A surface made largely of loops, rich in proline, glycine and leucine, poses an awkward chemical problem. It offers nonpolar patches mixed with exposed backbone groups, so a binder has to bury the first without leaving the second short of hydrogen-bond partners. The target here is the LppP/LprE lipoprotein of Corynebacterium humireducens, and the binder is a 63-residue minibinder. All the structures and binding effects below are computed, and none is measured.

Target sequence: MRRLLPALALPLLLVACADAEHCGVDTEAAAIHDNIHRVPPPTLEGEGWEYYGHSDYDPCADLSYAVVFVTGSTHAQKQNQIMLFHRGEYLGVGLLAPQVYRHWEGDGQEVHVRLIDYEAMEADGAPNAAAANYEVDLTFRWNGERVEPVGRIPNLGHAE

Starting binder: MDAQYALQPVEEIIKMVEIYKRMRNRMERKGITEGSTKYRQVVEYFEDLKEELEARGYEVSDD

Predicted structure:
Amino acid sequence: MRRLLPALALPLLLVACADAEHCGVDTEAAAIHDNIHRVPPPTLEGEGWEYYGHSDYDPCADLSYAVVFVTGSTHAQKQNQIMLFHRGEYLGVGLLAPQVYRHWEGDGQEVHVRLIDYEAMEADGAPNAAAANYEVDLTFRWNGERVEPVGRIPNLGHAE
Amino acid sequence: MDAQYALQPVEEIIKMVEIYKRMRNRMERKGITEGSTKYRQVVEYFEDLKEELEARGYEVSDD
Repeated sequence: MRRLLPALALPLLLVACADAEHCGVDTEAAAIHDNIHRVPPPTLEGEGWEYYGHSDYDPCADLSYAVVFVTGSTHAQKQNQIMLFHRGEYLGVGLLAPQVYRHWEGDGQEVHVRLIDYEAMEADGAPNAAAANYEVDLTFRWNGERVEPVGRIPNLGHAE
Repeated sequence: MDAQYALQPVEEIIKMVEIYKRMRNRMERKGITEGSTKYRQVVEYFEDLKEELEARGYEVSDD
């Protein structure tokens, strides 16, 4: 008595790497490049912004970021900006005023940053070389509806 | 207008609209106008911030 041959030998040719909805960090995401022109221009010396790959962008994350840096500046304060995304949609920047962010880290829900408090430096009469002593923490949090900053927002009066 | 502007404290928007207005005015005094990408962006963001403040009931001078 002969065994029946397997009726199913169909190879699965689904190319999972072509799926448009796959999750994961993608620092080459089009969403970053397509939206950088919407970042408000530098408020000190500089021509615009450039992206150098500092990001945790993920189309499945409630909150993720990309950092952009000033171009064409010789100013001691090299401004940068934090672009924010919700599940692939560009939300805008974390703070309207450009800053000097020194650290950024995301967990898919919050973006933790450190930035230089130039208002405090100026009040103390501190030189620019002391900037590392004036780092302050700020968190951008997705609250289920929008992004809210958690912490004191520095430098609103400084850029005047 | 970006949703981020709508969520910002009005004090931040007031500060930024004045900064971009002064930048626009300085660039114009130097003859840097529509041929400059930065000039066009500065004008665009000044107008966006002005529109947001006016929607919140504030008056914003063009000068």

At the start, the binder's N-terminal loop and first helix lie along the target's Gly92 to Ala97 stretch. The first helix also reaches the target's Pro40 to Thr43 loop, which it shares with the second helix. Each candidate carries mutations in the binder and is compared with the template, the best design so far.

Q: How would Asp2Glu/Met16Lys/Lys38Phe change the interaction with the target?

A: It is predicted to weaken it greatly. In the template, Asp2 forms a salt bridge with the target's Arg38, and Met16 rests on its Leu96 and Ala97. Lys38, in the second helix, hydrogen-bonds to the target backbone at Pro42, Leu44 and Gly46. The candidate has no reliable pose. Plausibly, phenylalanine cannot replace those bonds and lysine puts charge on a nonpolar patch, but the effects cannot be separated.

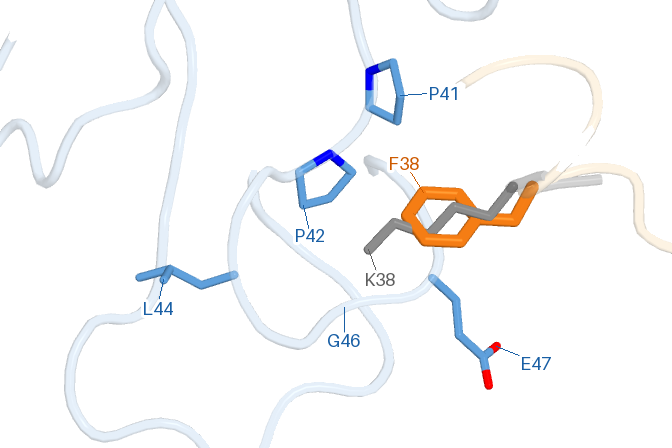
Lys38Phe is laid onto the earlier pose near target Pro42, Leu44 and Gly46, with the old side chain gray, the new one orange and target residues blue. Each close-up shows one of several predicted models, with close polar atoms joined by dashes; some don't hold up in repeat predictions, and the text doesn't count them.

Q: Before I order Glu11Lys, is it expected to hurt binding?

A: No, it looks essentially neutral. Neither side chain at this first-helix position keeps a steady contact with the target, which probably explains why reversing the charge matters so little. The template stays.

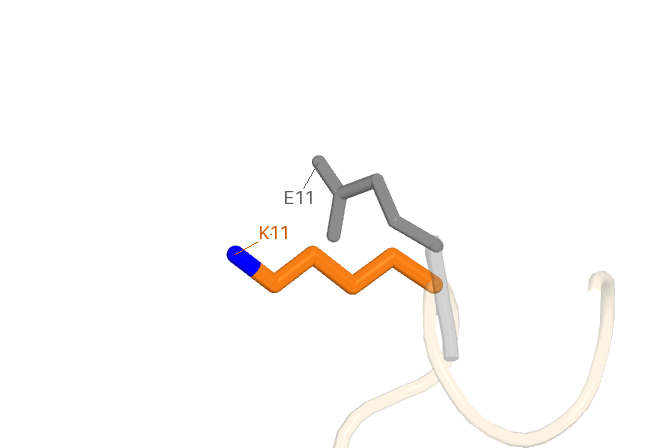
Glu11Lys is shown with no target residue close enough to draw.

Q: Is Ala3Gln/Lys38Glu/Gln41Phe predicted to be favourable or unfavourable for binding?

A: Strongly unfavourable, by the prediction. Ala3 has no steady contact to lose, while Lys38 and Gln41 both lean on the target's Pro41. No dependable pose emerges. Glutamate cannot donate hydrogen bonds to backbone carbonyls as lysine can, so it is a reasonable suspect, although the bulky Phe41 may also interfere.

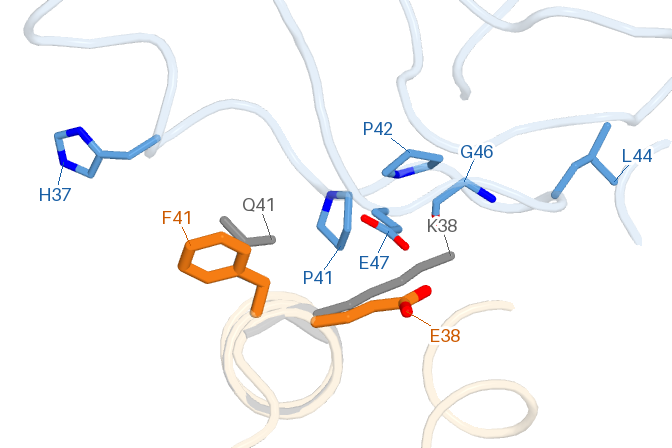
Lys38Glu and Gln41Phe are laid onto the earlier pose beside target Pro41, Pro42, Leu44 and Gly46.

Q: Is the Tyr45His candidate modelled as a worse binder than the template?

A: No, they are comparable in the model. In the second helix, histidine keeps tyrosine's contact with the target's Pro40 and Pro41 but gives up Val39 and a hydrogen bond to the Arg38 backbone. The binder's Gln4 now bonds to that backbone, and its Arg26 pairs with the target's Glu160, perhaps compensating. The mutation is not kept.

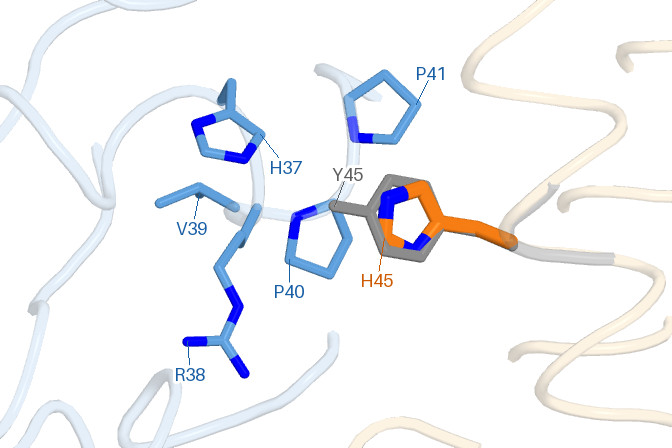
Tyr45His is shown beside target Arg38, Val39, Pro40 and Pro41.

Q: Could you tell me how predicted binding shifts, if at all, with Leu7Trp?

A: The prediction shifts sharply upward. Leu7, in the N-terminal loop, touches only the target's Arg146. Tryptophan spreads across target Leu91, Gly92, Val147 and Pro149 and hydrogen-bonds to the backbone at Val93 and Gly94. The binder's Gln8 also gains backbone bonds to target Val93 and Leu96. A broad ring system with an NH donor seems well suited to this mix of nonpolar surface and backbone. This candidate becomes the template.

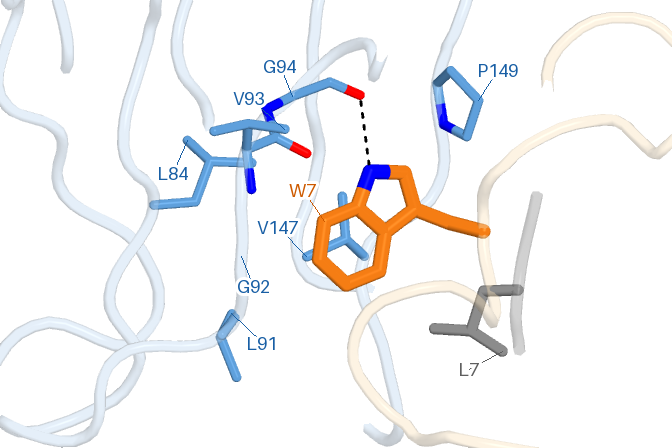
Leu7Trp is shown among target Leu91, Gly92, Val93, Gly94, Val147 and Pro149.

Q: What would Trp7Phe/Gln8Asn/Tyr45Phe do to the interaction?

A: It would weaken it, according to the model. Phe7 finds nonpolar partners, including the target's Phe140 and Ile153, but loses tryptophan's hydrogen bonds. The shorter Asn8 touches target Leu96 without any of glutamine's backbone bonds, and Phe45 drops the bond to the target's Arg38. Lost hydrogen bonding is a likely common cause, though no single mutation can be blamed.

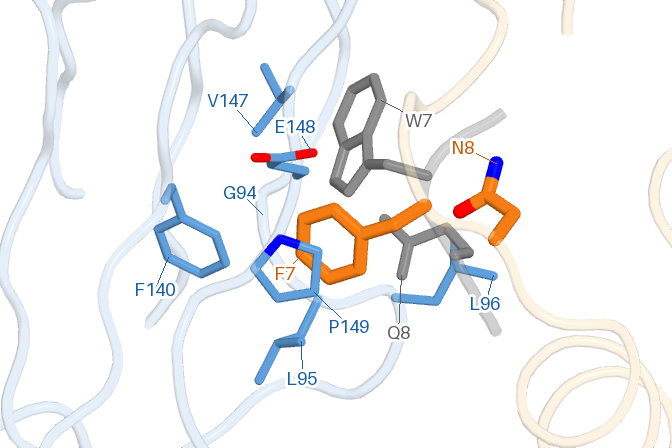
Trp7Phe and Gln8Asn are shown near target Gly94, Leu96, Phe140 and Val147.

Q: Before Tyr20Ile/Met23Phe/Leu49Trp goes on the order sheet, does it hurt predicted binding?

A: Yes, modelled binding suffers badly. In the first helix, Tyr20 covers the target's Pro40, Pro41 and Thr43 and bonds to the Pro41 backbone, while Met23 also meets Thr43. Leu49, in the second helix, only grazes target Leu96. The candidate cannot be placed with confidence. The larger rings might crowd the interface or disturb the helices, but that is conjecture.

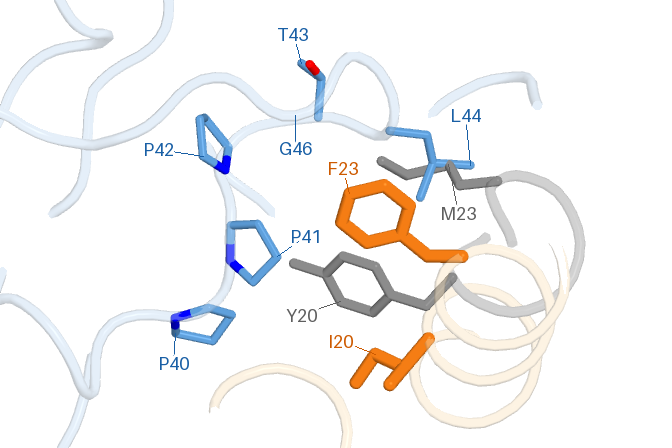
Met23Phe and Tyr20Ile are shown near target Pro40, Pro41 and Thr43.

Q: State whether Gln8Trp is computed to be favourable or unfavourable.

A: It is computed to be highly unfavourable. Tryptophan lies against the target's Gly94, Leu95 and Leu96 but forfeits glutamine's bonds to the Val93, Gly94 and Leu96 backbone. Its binder neighbour Trp7 also loses contact with target Leu91 and Gly92 and its bond to Val93. A second bulky ring apparently unsettles the first while leaving backbone groups unpaired.

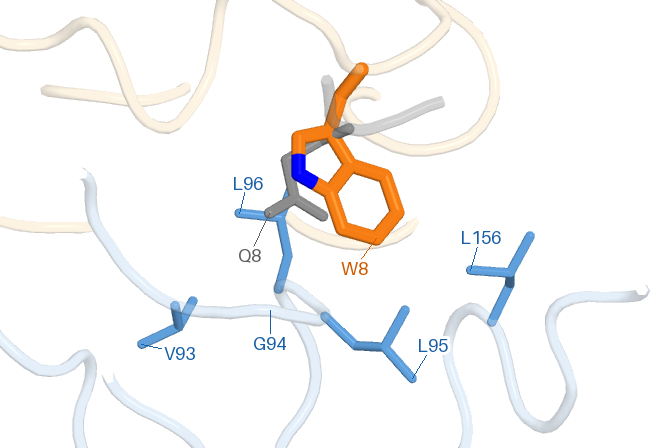
Gln8Trp is shown along target Val93, Gly94, Leu95 and Leu96.

Q: Is Trp7Phe/Tyr20Arg/Met23Phe expected to bind less well than the template?

A: Yes, it is predicted to be far worse. The mutations remove Trp7's hydrogen-bond donor, put a charge where Tyr20 meets the target's prolines, and stiffen the side chain facing target Thr43. With no trustworthy pose, the new contacts are unknown and the blame cannot be assigned.

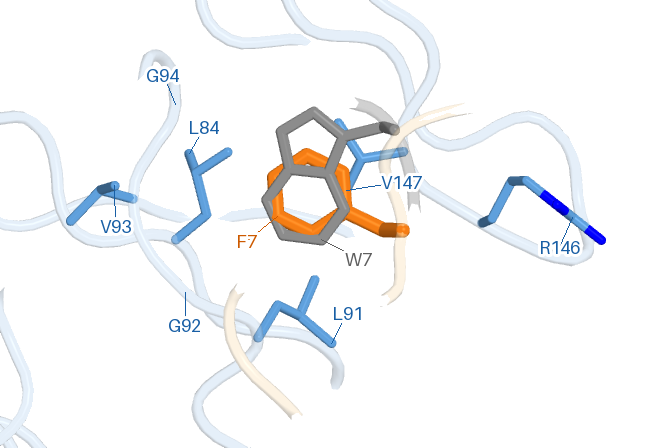
Trp7Phe is shown near target Leu91, Gly92, Val93, Gly94 and Val147.

Q: Does predicted binding move at all with Trp7Ser?

A: The prediction moves steeply downward. Serine hydrogen-bonds to the target's Val147 backbone, but all of tryptophan's packing disappears, along with its bonds to Val93 and Gly94. The binder's Gln8 also slips off target Leu95. This single mutation suggests that a hydrogen bond is not enough here without a large nonpolar surface behind it.

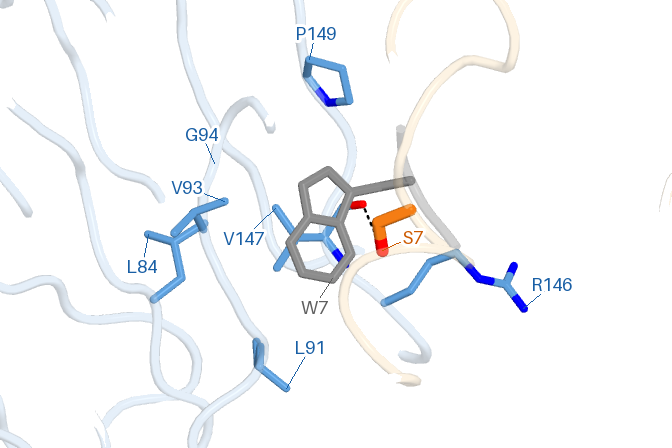
Trp7Ser is shown near target Leu91, Val93, Gly94, Val147 and Pro149.

Q: How would Pro9Phe affect the interaction?

A: It is predicted to weaken it. Pro9, just before the first helix, touches the target's Ile153, and phenylalanine adds Pro149. However, the pose shifts, pulling the binder's Trp7 off target Leu91 and Gly92 and its Gln8 off Leu95. Proline's small, rigid ring may be what holds these neighbours in position.

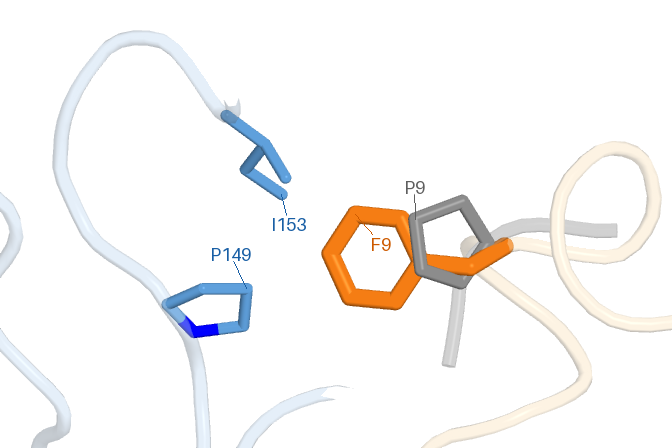
Pro9Phe is shown beside target Pro149 and Ile153.

Q: Before I order Ala3Asp/Gln8His/Tyr45His, is binding expected to suffer?

A: No, predicted binding improves. Position 3 still has no steady contact. His8 stays against the target's Leu95 and Leu96 and keeps the Val93 backbone bond, though not those to Gly94 and Leu96. His45 remains on target Pro40 and Pro41 without the Arg38 bond. The binder's Trp7 resettles, now bonding to the target's Leu91 backbone and lying over Val93 and Gly94.

The contacts do not clearly explain the gain. Tyr45His alone looks neutral on the starting design, but none of these mutations is isolated on this template. All three are carried forward in the new template.

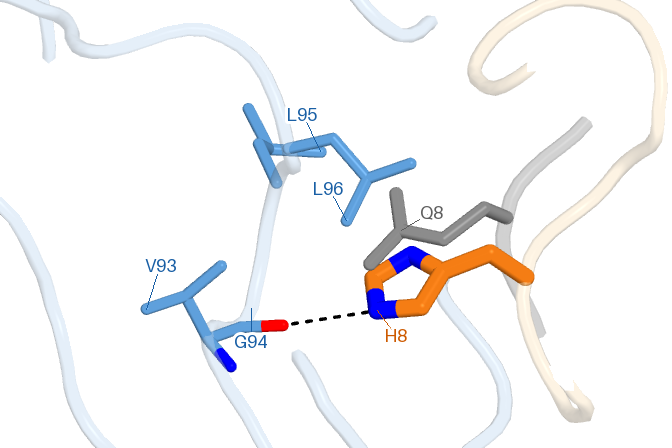
Gln8His is shown along target Val93, Gly94, Leu95 and Leu96.

Q: Does the model rate Tyr20Thr/Lys38Val/Leu49Tyr as favourable or unfavourable?

A: It rates it unfavourable. Thr20 loses steady contact with the target, and Tyr49 merely brushes target Pro40 and Leu96. Val38 touches target Gly46 but makes none of lysine's backbone bonds. The binder's hold on the proline-rich loop seems to loosen, though the mutations' separate shares are unknown.

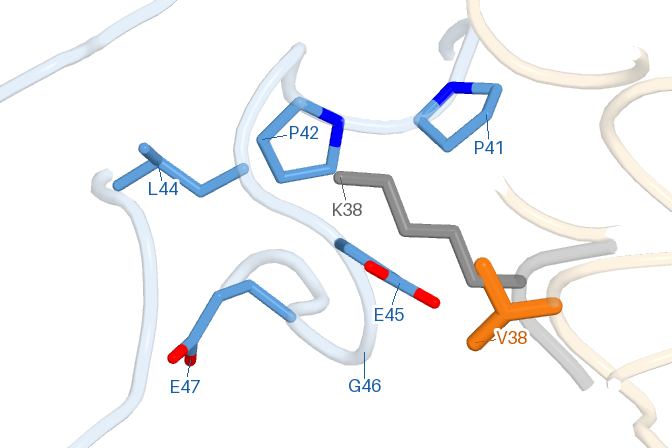
Lys38Val is shown near target Pro41, Pro42, Leu44 and Gly46.

Q: Is Tyr20Asn modelled as worse at binding than the template?

A: No, their predicted binding is comparable. Asparagine gives up all of tyrosine's contacts with the target's Pro40, Pro41 and Thr43, and the binder's Ile13 gains contact with target Leu96. The contacts do not account for so little change, but Tyr20 appears less important than it looks. The template stays.

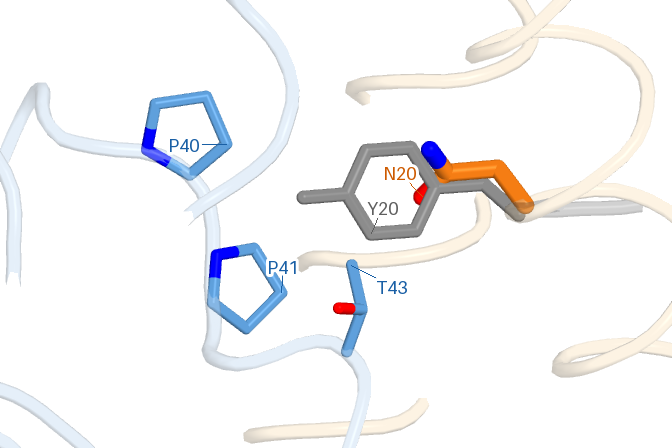
Tyr20Asn is shown near target Pro40, Pro41 and Thr43.

Q: Can you tell me how modelled binding shifts, if at all, with His8Tyr/Glu12His/Arg22Ala?

A: It shifts downward in the model. Tyr8 keeps the bond to the target's Val93 but leaves Leu95. In the first helix, His12 touches target Ile153 and Leu156 but abandons Glu12's contact with Leu95 and Leu96, including a backbone bond. Ala22 loses only a glancing contact with the target's C-terminus. A poorer grip around target Leu95 and Leu96 is a plausible cause.

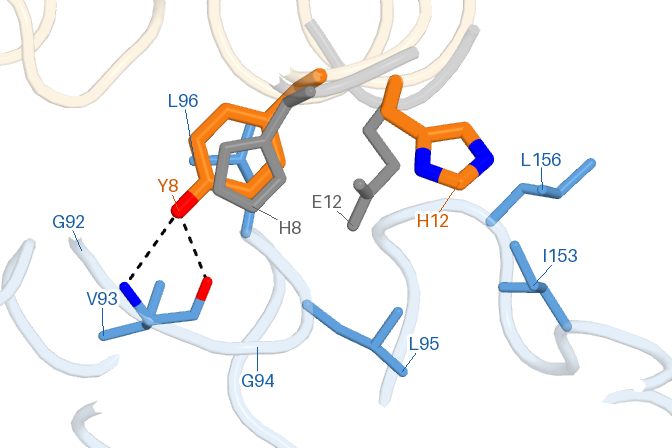
Glu12His and His8Tyr are shown near target Val93, Leu95, Leu96, Ile153 and Leu156.

Q: How would Met1Gln/Gln4His/Ile13Val change the interaction?

A: The prediction is that it likely wouldn't. Position 1 makes no steady contact either way. His4 trades glutamine's bond to the target's Arg38 backbone for one to Tyr90 and nestles against Arg38, Tyr90, Leu91 and Gly92. Val13 sits more firmly on target Leu96. The extra contacts bring no evident gain, and the template stays.

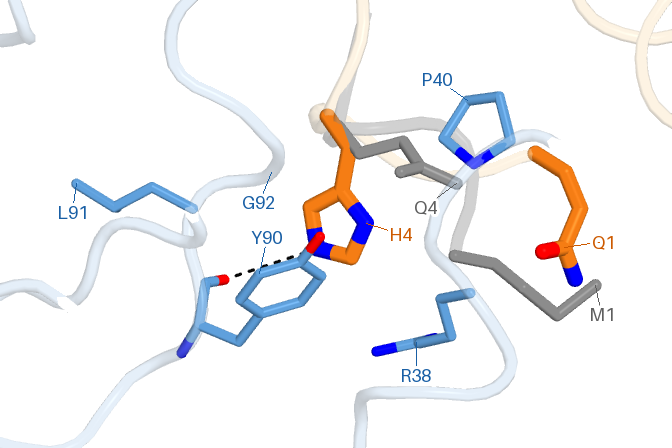
Gln4His and Met1Gln are shown with target Arg38, Tyr90, Leu91 and Gly92.

Q: If I put Met1Tyr/Tyr20Phe/Gln41Val on the order sheet, should I expect binding to suffer?

A: No, it is predicted to be essentially neutral. Tyr1 finds no steady partner, and Val41 meets the target's Pro41 as glutamine does. Phe20 stays on target Pro40 and Pro41 while losing Thr43 and the backbone bond, again suggesting that the tyrosine hydroxyl is dispensable. The template is unchanged.

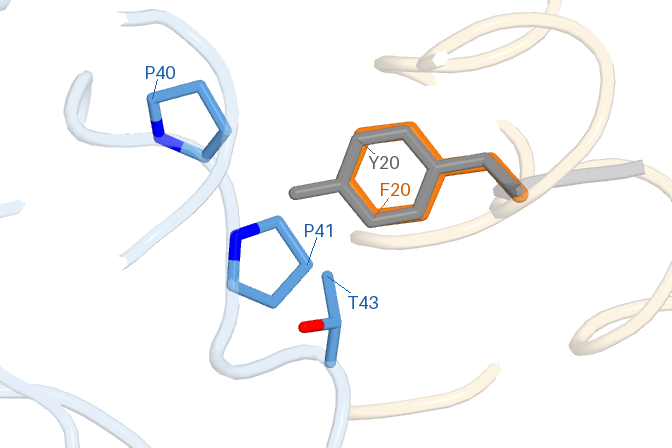
Tyr20Phe is shown beside target Pro40, Pro41 and Thr43.

Q: State whether Glu12Ile/Met16Arg/His45Phe is favourable or unfavourable for predicted binding.

A: Unfavourable, as modelled. Ile12 touches the target's Leu96 and Leu156 but loses Leu95 and the Leu96 backbone bond. Arg16 keeps methionine's contacts and adds a bond to the target's Ala159 backbone, while Phe45 meets the same prolines as histidine. Losing Glu12's bond, or bringing a charge next to target Leu96, could explain the decline.

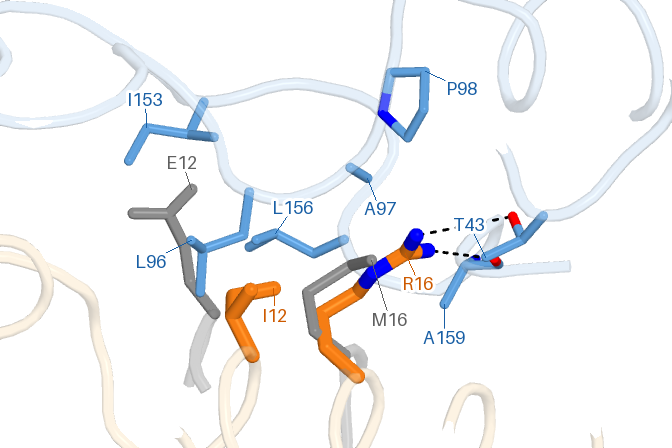
Met16Arg and Glu12Ile are shown near target Leu96, Ala97, Leu156 and Ala159.

The best design overall is Ala3Asp/Leu7Trp/Gln8His/Tyr45His, which has a confidently modelled interface and is predicted to bind far better than the start.

Final binder: MDDQYAWHPVEEIIKMVEIYKRMRNRMERKGITEGSTKYRQVVEHFEDLKEELEARGYEVSDD

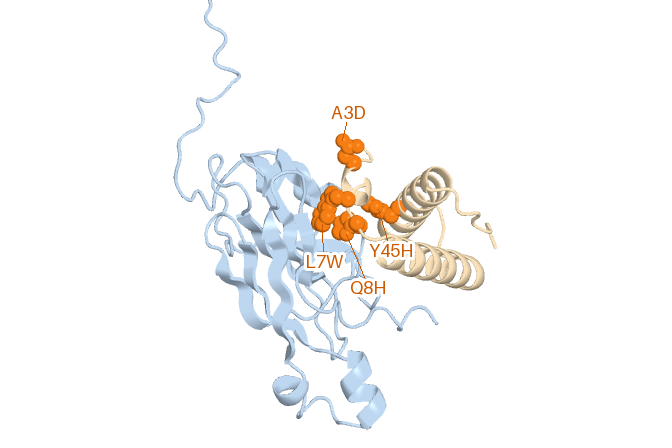
The final complex is shown with the target pale blue, the binder pale orange and the side chains that differ from the start as orange spheres.

The predictions favour, above all, tryptophan at binder position 7, where it can cover nonpolar surface and bond to backbone between the target's Leu91 to Gly94 stretch and Val147. Leucine and serine fare far worse there. Beside it, they favour a medium-sized polar residue at position 8, histidine or glutamine, and proline at position 9. Tryptophan at 8 and phenylalanine at 9 are best avoided, since each disturbs Trp7.

They also favour keeping Glu12 and Met16 around the target's Leu96, and Lys38 as a donor to the backbone of its proline-rich loop. Every candidate that replaces one of these scores worse, although always alongside other mutations. Binder positions 1, 4, 11, 13, 20, 41 and 45 each tolerate at least one substitution. Overall, the predictions favour side chains that pair with this target's exposed backbone while covering its nonpolar patches, and they give little reward for extra bulk or contact alone.